Mutating a minibinder against a cytidyltransferase-like domain-containing protein

The target, a cytidyltransferase-like domain-containing protein: MKLVYSYYVLDIVHKGHLLMMKNAKAIAGDDGKLIVGILTDEAVMEKKEKPILSFEERIELASAIKYVDVAVAQETYSPLPNVKRIKPDILMESTSHDEEAIEKAREYMDSINGKVVVLPYFPSQSSKEIKNSIKERS

The starting minibinder, 63 residues long: EPTNAEVLEQVLELVSPKLYLVTFRVFAKAAREAGDREDLRQAKEVFAKHVRAKGKGELVRYI

Predicted starting complex, target first:
């Protein structure tokens, strides 16, 4: 069974999230599973502001997306604690993530004969930009 | 190669209680479709052990 891991805040769901999940599920294949990590509030706040939606809302939204087979908590900003527990065949990364963090993840994934797949970030939409647009309209 | 029961055991530690049954059904369905009765039996056992330890033993009735 091919396991693919990807991770998100998922505060405001947008097309960029869905495209990443669709591609991740396609890599997992029909017999594989996409496991999606949703960052807890504490995990997000290591680097960013507290999300608008509660963790429970964000995890339930993730579980409702048709590409997602399993939604799990990610209690740290780094995916590595979950990746070390799950030992997926593929860790999904984004070009928007820190290159040093991606290289650390690649080092670990290589050690378990897994792979990191880096996909382009789609900058036409982000949760931060949507939040800012809403504030400007109010 | 990990079985459905083995993957379920690893992910249940990370799964919110509201998603226990949905998560179980993902792996149980895969085990049934593979015709692997031992994997399905172990997945039920893994699930039952986990939810009882978390005070959610009533969920066993739905597997």
């Amino acid at each position: 069974m091919k396991l693919v891991y990807s991770y998100y805040v998922l505060d405001i769901v947008h097309k960029g999230h869905l495209l990443m999940m669709k591609n991740a599920k396609a890599i997992a294949g029909d017999d594989g599973k996409l496991i999606v990590g949703i960052l807890t509030d504490e995990a997000v706040m290591e680097k960013k502001e507290k999300p608008i939606l509660s963790f429970e809302e964000r995890i339930e939204l993730a579980s409702a997306i048709k590409y997602v087979d399993v939604a799990v908590a990610q209690e740290t900003y780094s995916p590595l604690p979950n990746v070390k527990r799950i030992k997926p065949d593929i860790l999904m990364e984004s070009t928007s993530h820190d290159e040093e963090a991606i290289e650390k993840a690649r080092e670990y994934m290589d050690s378990i004969n897994g792979k990191v797949v880096v996909l382009p970030y789609f900058p036409s939409q982000s949760s931060k930009e949507i939040k800012n647009s809403i504030k400007e309209r109010s | 190669e990990p079985t459905n029961a083995e993957v379920l055991e690893q992910v249940l530690e990370l799964v919110s209680p509201k998603l226990y049954l949905v998560t179980f059904r993902v792996f149980a369905k895969a085990a049934r479709e593979a015709g692997d009765r031992e994997d399905l039996r172990q997945a039920k056992e893994v699930f039952a052990k986990h939810v009882r330890a978390k005070g959610k033993g009533e969920l066993v009735r739905y597997i």

The site on the target combined strands carrying L3, K33, I35 and V70 to A73 with helical stretches spanning F55 to S63 and N82 to I86. Loops contributed M1, D69 and K87. All structures and binding effects described here were predicted by computation, and none were measured.

In the starting design, the binder's first helix placed V7 against target M1 and L3, Q10 and E13 against target R85, and L14 among target V72, R85 and I86. From the second helix, K18 formed a salt bridge with target E60, L19 met target S63, V26 lay against target K33 and D69, and F27 rested on target V70. Each mutation below was made in the binder, and each mutant was compared with its parent, the best design up to that point.

1. T3I changed a loop threonine that only grazed target M1. The mutant scored far below the parent. It could not be placed on the target with confidence, so there were no new contacts to interpret. A threonine just ahead of a helix often caps it by hydrogen bonding to the exposed backbone, and losing such a cap was one possible cause.

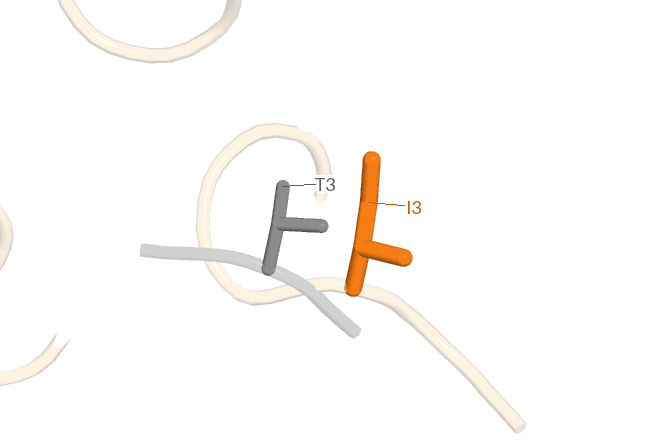
Close-up of T3I, with the old side chain in gray and the new one in orange; target residues, blue in close-ups, were too distant to be drawn here. Only one of the repeated predictions is pictured each time, with dashes for its possible hydrogen bonds; the text follows the consensus of the predictions, so the two can differ.

2. L14V shortened a leucine in the first helix that nestled against target V72, R85 and I86 and shared a backbone hydrogen bond with target A73. The result was a large predicted loss. No reliable bound arrangement emerged. Valine may have been too short to fill the space that leucine occupied.

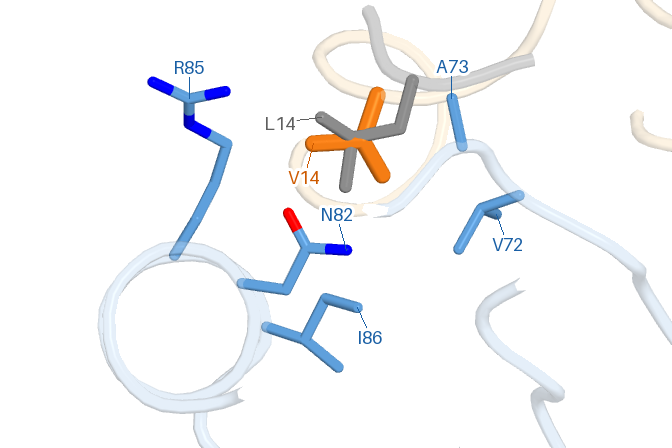
L14V, shown with target V72, A73, N82, R85 and I86.

3. L14M put a flexible, unbranched side chain in place of the same leucine, beside target V72, R85 and I86. This mutant was expected to be a weaker binder, and leucine stayed. Its placement on the target was also uncertain. Methionine preserved the hydrophobic character and roughly the size, so this parent may have been sensitive to finer details of shape.

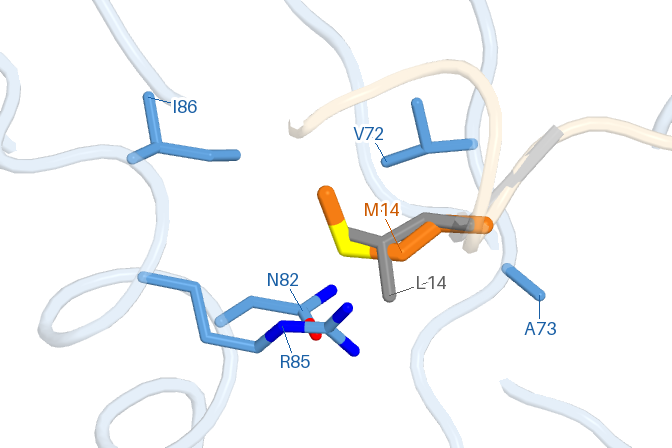
L14M, shown with target V72, A73, N82, R85 and I86.

4. E1S replaced the binder's first residue, a glutamate in marginal contact with target M1. Predicted binding was stronger, and the mutant became the parent. The serine formed a hydrogen bond to the backbone of target M1, which probably helped secure the end of the binder chain. Elsewhere, binder T23 came to rest on target V70, while binder L19 lost its contact with target S63.

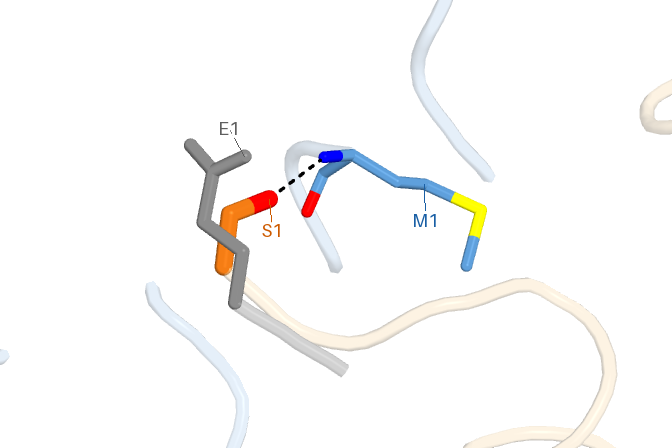
E1S beside target M1.

5. E13P exchanged a glutamate in the first helix, lying against target R85, for proline. The mutation was predicted to boost binding and was carried forward. Proline itself only brushed that arginine, and binder Q10 lost its hydrogen bond and packing with it too, although binder L19 regained target S63. These contacts did not readily explain the gain. Proline restricts the backbone, and it may have favored a useful shape near the end of the helix, next to binder L14.

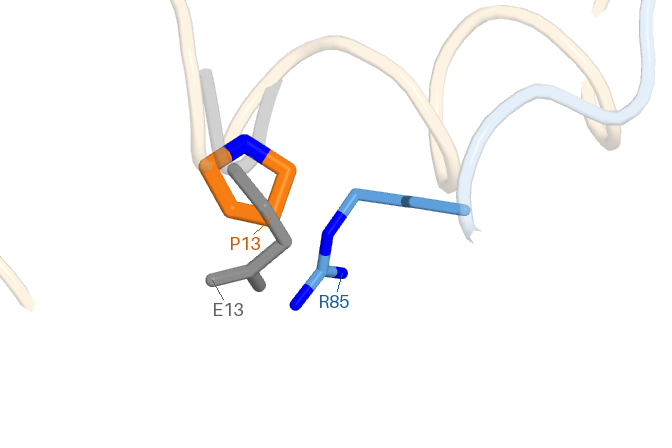
E13P beside target R85.

6. L14R introduced a positive charge where leucine sat among target V72, R85 and I86. Predicted binding was much weaker. Arginine kept the backbone hydrogen bond to target A73 and still lay against V72 and R85, but the contact with target I86 disappeared, as did a salt bridge between binder K18 and target E56. The new charge sat close to that of target R85, so repulsion probably compounded the poorer hydrophobic fit.

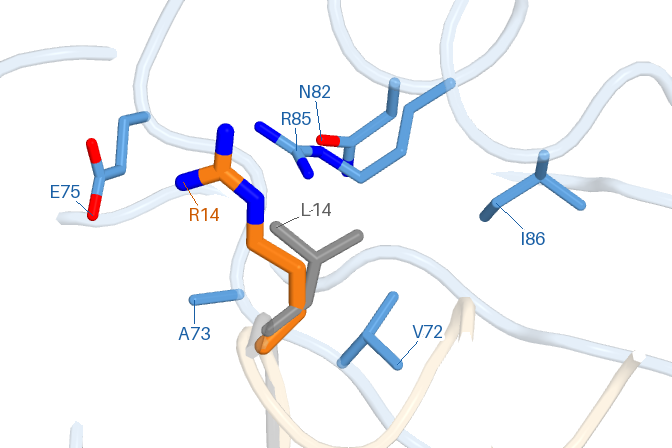
L14R, shown with target V72, A73, E75, N82, R85 and I86.

7. T3Y placed an aromatic ring at the loop threonine that lightly touched target M1. The mutant was expected to be a far weaker binder. Tyrosine made fuller contact with M1, but binder S1 lost its hydrogen bond to that residue and binder V7 lost its packing there. The salt bridge from binder K18 to target E56 also went. Together with T3I, this suggested that a larger side chain, unable to cap the helix as threonine can, disturbed the binder's N-terminal region.

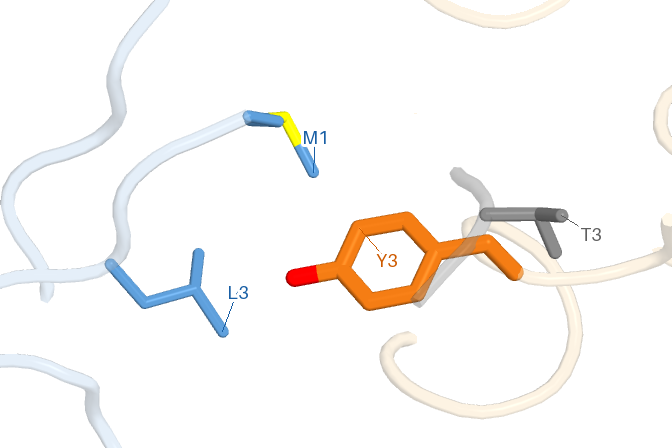
T3Y beside target M1 and L3.

8. V11L enlarged a valine in the first helix that rested on target V70. The mutant scored about level with the parent and was not kept. Leucine reached target I35 and I86 as well as V70, while binder L19 picked up target I59 and binder F27 picked up target K33. There appeared to be room for the larger side chain, but the added contacts brought no predicted benefit.

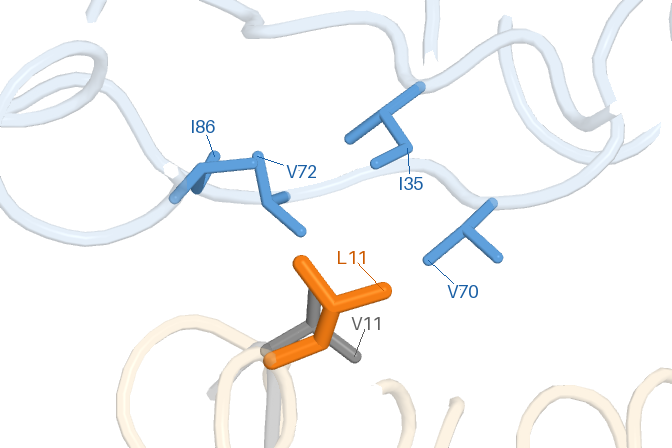
V11L among target I35, V70, V72 and I86.

9. Q10R replaced a glutamine in the first helix that, in this parent, had only a glancing contact with target R85. It gave a large predicted gain, and the mutant became the new parent. The backbone of binder R10 hydrogen bonded to target R85, and the new residue both lay against target I86 and hydrogen bonded to its backbone. Arginine's long reach and hydrogen bond donors probably suited this end of the target helix, where backbone carbonyls tend to be available.

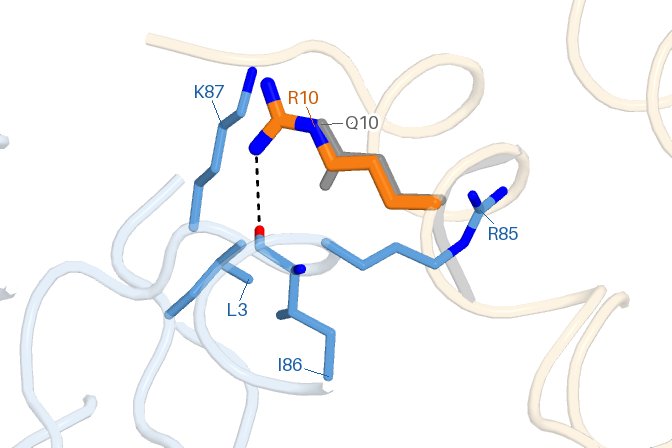
Q10R, shown with target L3, R85, I86 and K87.

10. K18R altered a lysine in the second helix that formed salt bridges with target E56 and E60, leaned on E60 and hydrogen bonded to the backbone of E56. Predicted binding was essentially unchanged, so lysine stayed. Arginine preserved both salt bridges and the packing, though not the bond to the backbone. Positive charge seemed to matter more to this acidic patch than which side chain supplied it.

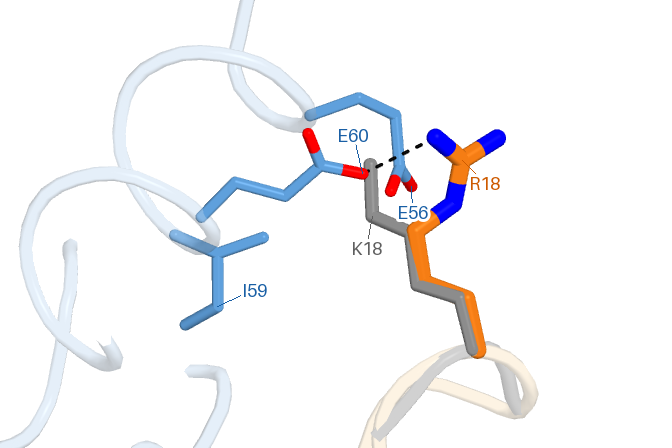
K18R beside target E56, I59 and E60.

11. F27N swapped the phenylalanine that covered target V70 for a small polar residue. This was predicted to diminish binding sharply. Asparagine touched and hydrogen bonded to target K33 instead. Binder N4 and V7 also gained contacts with that lysine, binder V26 lost its own, and binder P2 met target L3. The new interactions apparently could not make up for removing a large hydrophobic ring from target V70.

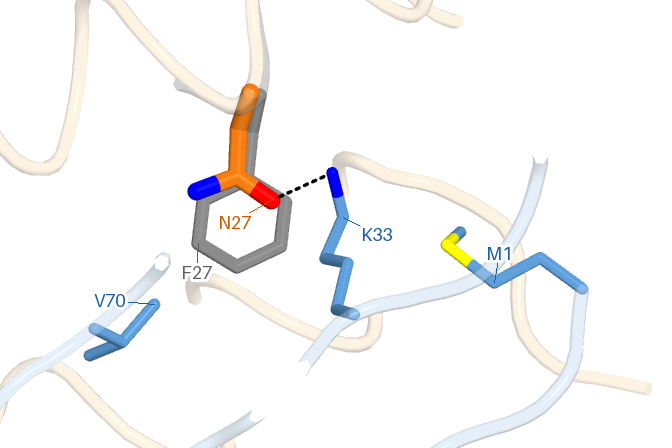
F27N, shown with target M1, K33 and V70.

12. V15M lengthened a valine in the loop after the first helix, where it skimmed target V70, A71 and V72. The mutant scored below the parent. Methionine pressed more closely on those residues, binder V11 gained target V72 and binder L19 gained target I59, while binder V26 lost target D69. The contacts offered no clear explanation, though accommodating methionine may have shifted the binder unfavorably.

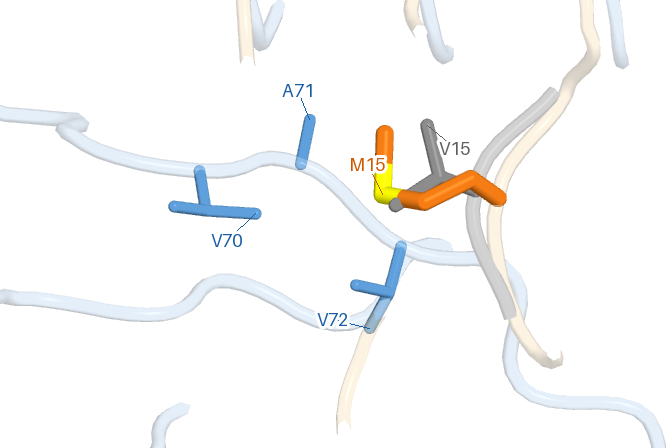
V15M beside target V70, A71 and V72.

13. S16V changed the next loop residue, a serine at the fringe of target F55 and I59. The mutant was expected to be a stronger binder and took over as the parent. Valine settled against both target residues, and binder L14 added a contact with target N82. The likely reason was a better chemical match, with a nonpolar side chain covering a hydrophobic patch that serine had left largely open.

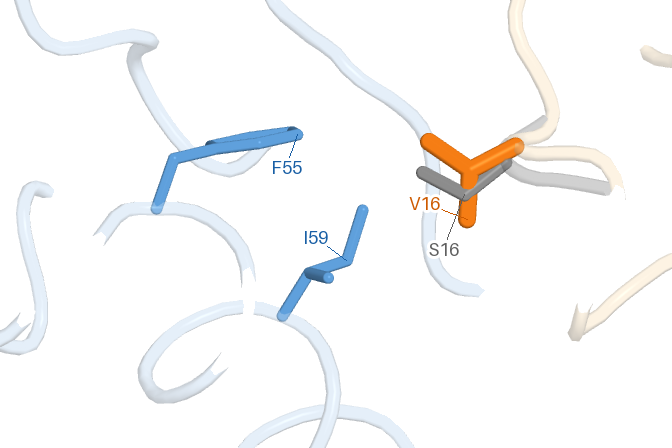
S16V beside target F55 and I59.

14. V15E put a negative charge at the loop valine that lay loosely over target V70, A71 and V72. There was no appreciable predicted gain or loss, and valine was retained. Glutamate made contact with target V72, perhaps through its hydrocarbon stem while the charge stayed in water. Its acceptance suggested that length alone had not caused the loss with V15M, although the parents differed.

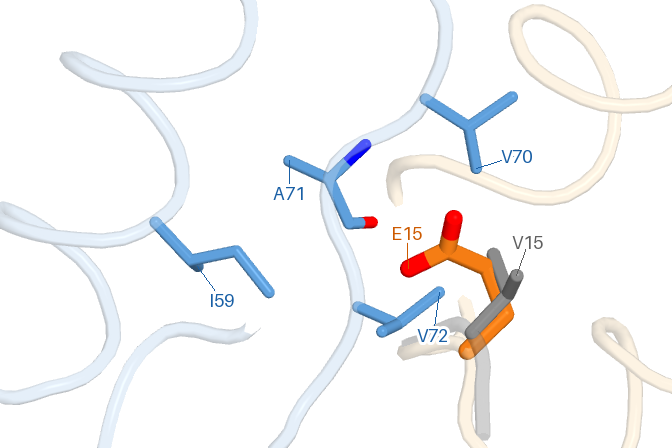
V15E, shown with target I59, V70, A71 and V72.

15. L14M was made again, now in a parent whose leucine touched target V72, N82, R85 and I86 and held the backbone hydrogen bond to A73. This time the mutant scored on a par with the parent, which stayed in place. Methionine reproduced all of those contacts. The mutations acquired since mutant 3 may have made the interface more forgiving, but none could be singled out.

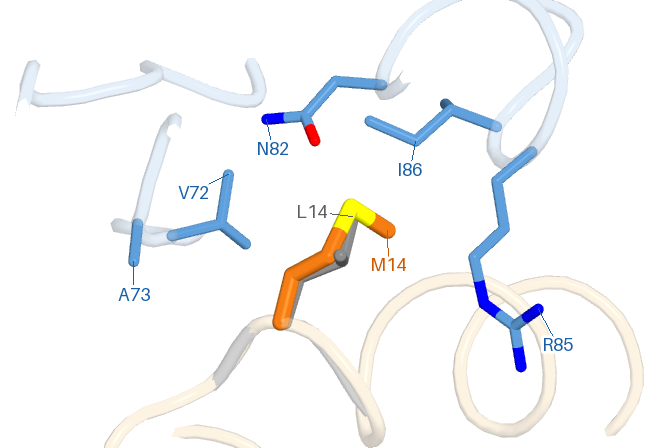
L14M in the later parent, with target V72, A73, N82, R85 and I86.

16. E9K reversed the charge of a glutamate in the first helix that scarcely reached target R85. Predicted binding stayed about the same, and the mutation was not adopted. Lysine was just as peripheral, which suggested that this position lay too far from the target for its charge to matter much.

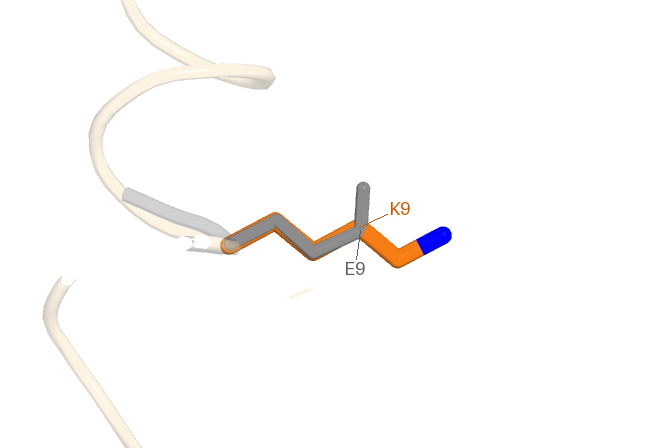
E9K, with no target residue near enough to be drawn.

17. L14I moved the branch point of the leucine lodged among target V72, N82, R85 and I86. The mutant was expected to bind about as well as the parent, and leucine remained. Isoleucine kept the backbone hydrogen bond to target A73 and all the packing except that with N82, while binder R10 lost its backbone hydrogen bond to target R85. Isoleucine branches as valine does, so the loss with L14V more likely reflected smaller size or a less tolerant parent than branching itself.

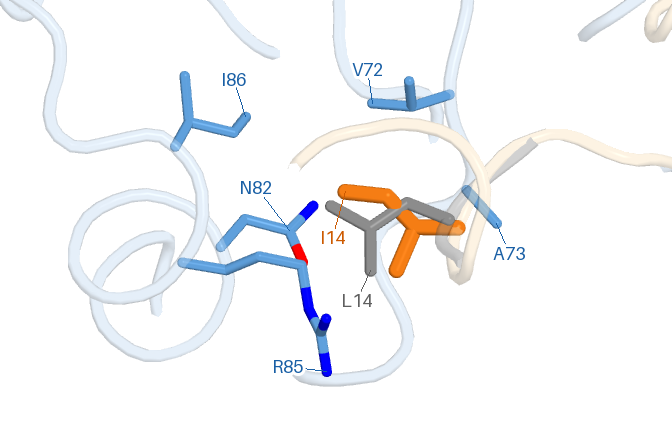
L14I, shown with target V72, A73, N82, R85 and I86.

18. V7F put an aromatic ring in place of the valine that sat against target M1 and L3. The outcome was a predicted loss. Phenylalanine touched the same residues and binder V26 gained target V70, but target M1 lost both its hydrogen bond from binder S1 and its contact with binder N4. The ring probably crowded the place where the two N-termini met.

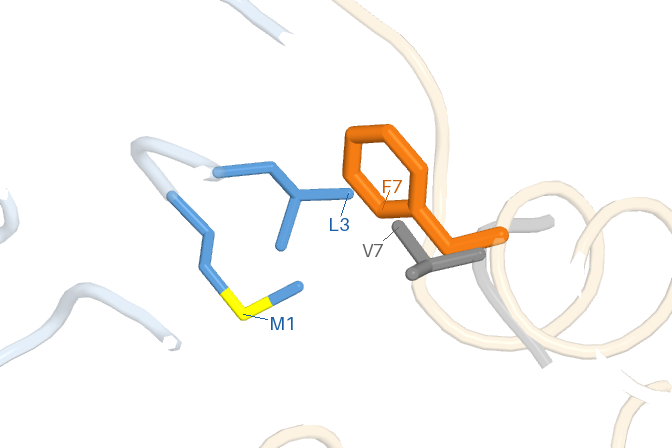
V7F beside target M1 and L3.

The best design overall was mutant 13, which carried E1S, Q10R, E13P and S16V. It scored far above the starting design, and its interface was predicted with confidence.

Its sequence: SPTNAEVLERVLPLVVPKLYLVTFRVFAKAAREAGDREDLRQAKEVFAKHVRAKGKGELVRYI

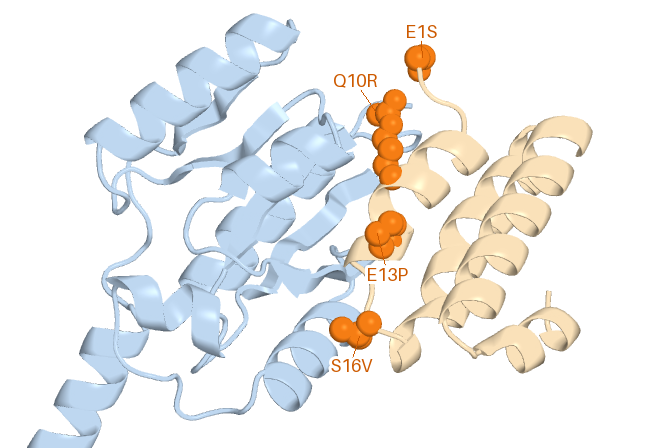
The whole final complex, with the target in pale blue, the binder in pale orange and the side chains that differ from the start as orange spheres.

The predictions favored a binder that laid hydrophobic side chains across the target's V70 to A73 strand and the neighboring helices. Binder position 14 called for a nonpolar residue of about leucine's size against target V72, R85 and I86, with its backbone bonded to target A73. Methionine and isoleucine matched leucine in the final parent, though methionine fell short in the starting design. Binder position 27 favored phenylalanine over asparagine at target V70, and position 16 favored valine over serine at target F55 and I59.

Around that center, predicted binding benefited most from arginine at binder position 10, reaching the backbone of target I86. It also gained from serine at position 1, bonded to the backbone of target M1, and from proline at position 13. Either lysine or arginine served at position 18, opposite target E56 and E60.

The changes to avoid, by these predictions, were valine or arginine at binder position 14, a small polar residue at 27, methionine at 15, and added bulk at 3 or 7 near the target's N-terminus. Extra hydrophobic contact was not enough in itself: it brought a predicted gain at position 16, but none at 11 or 15.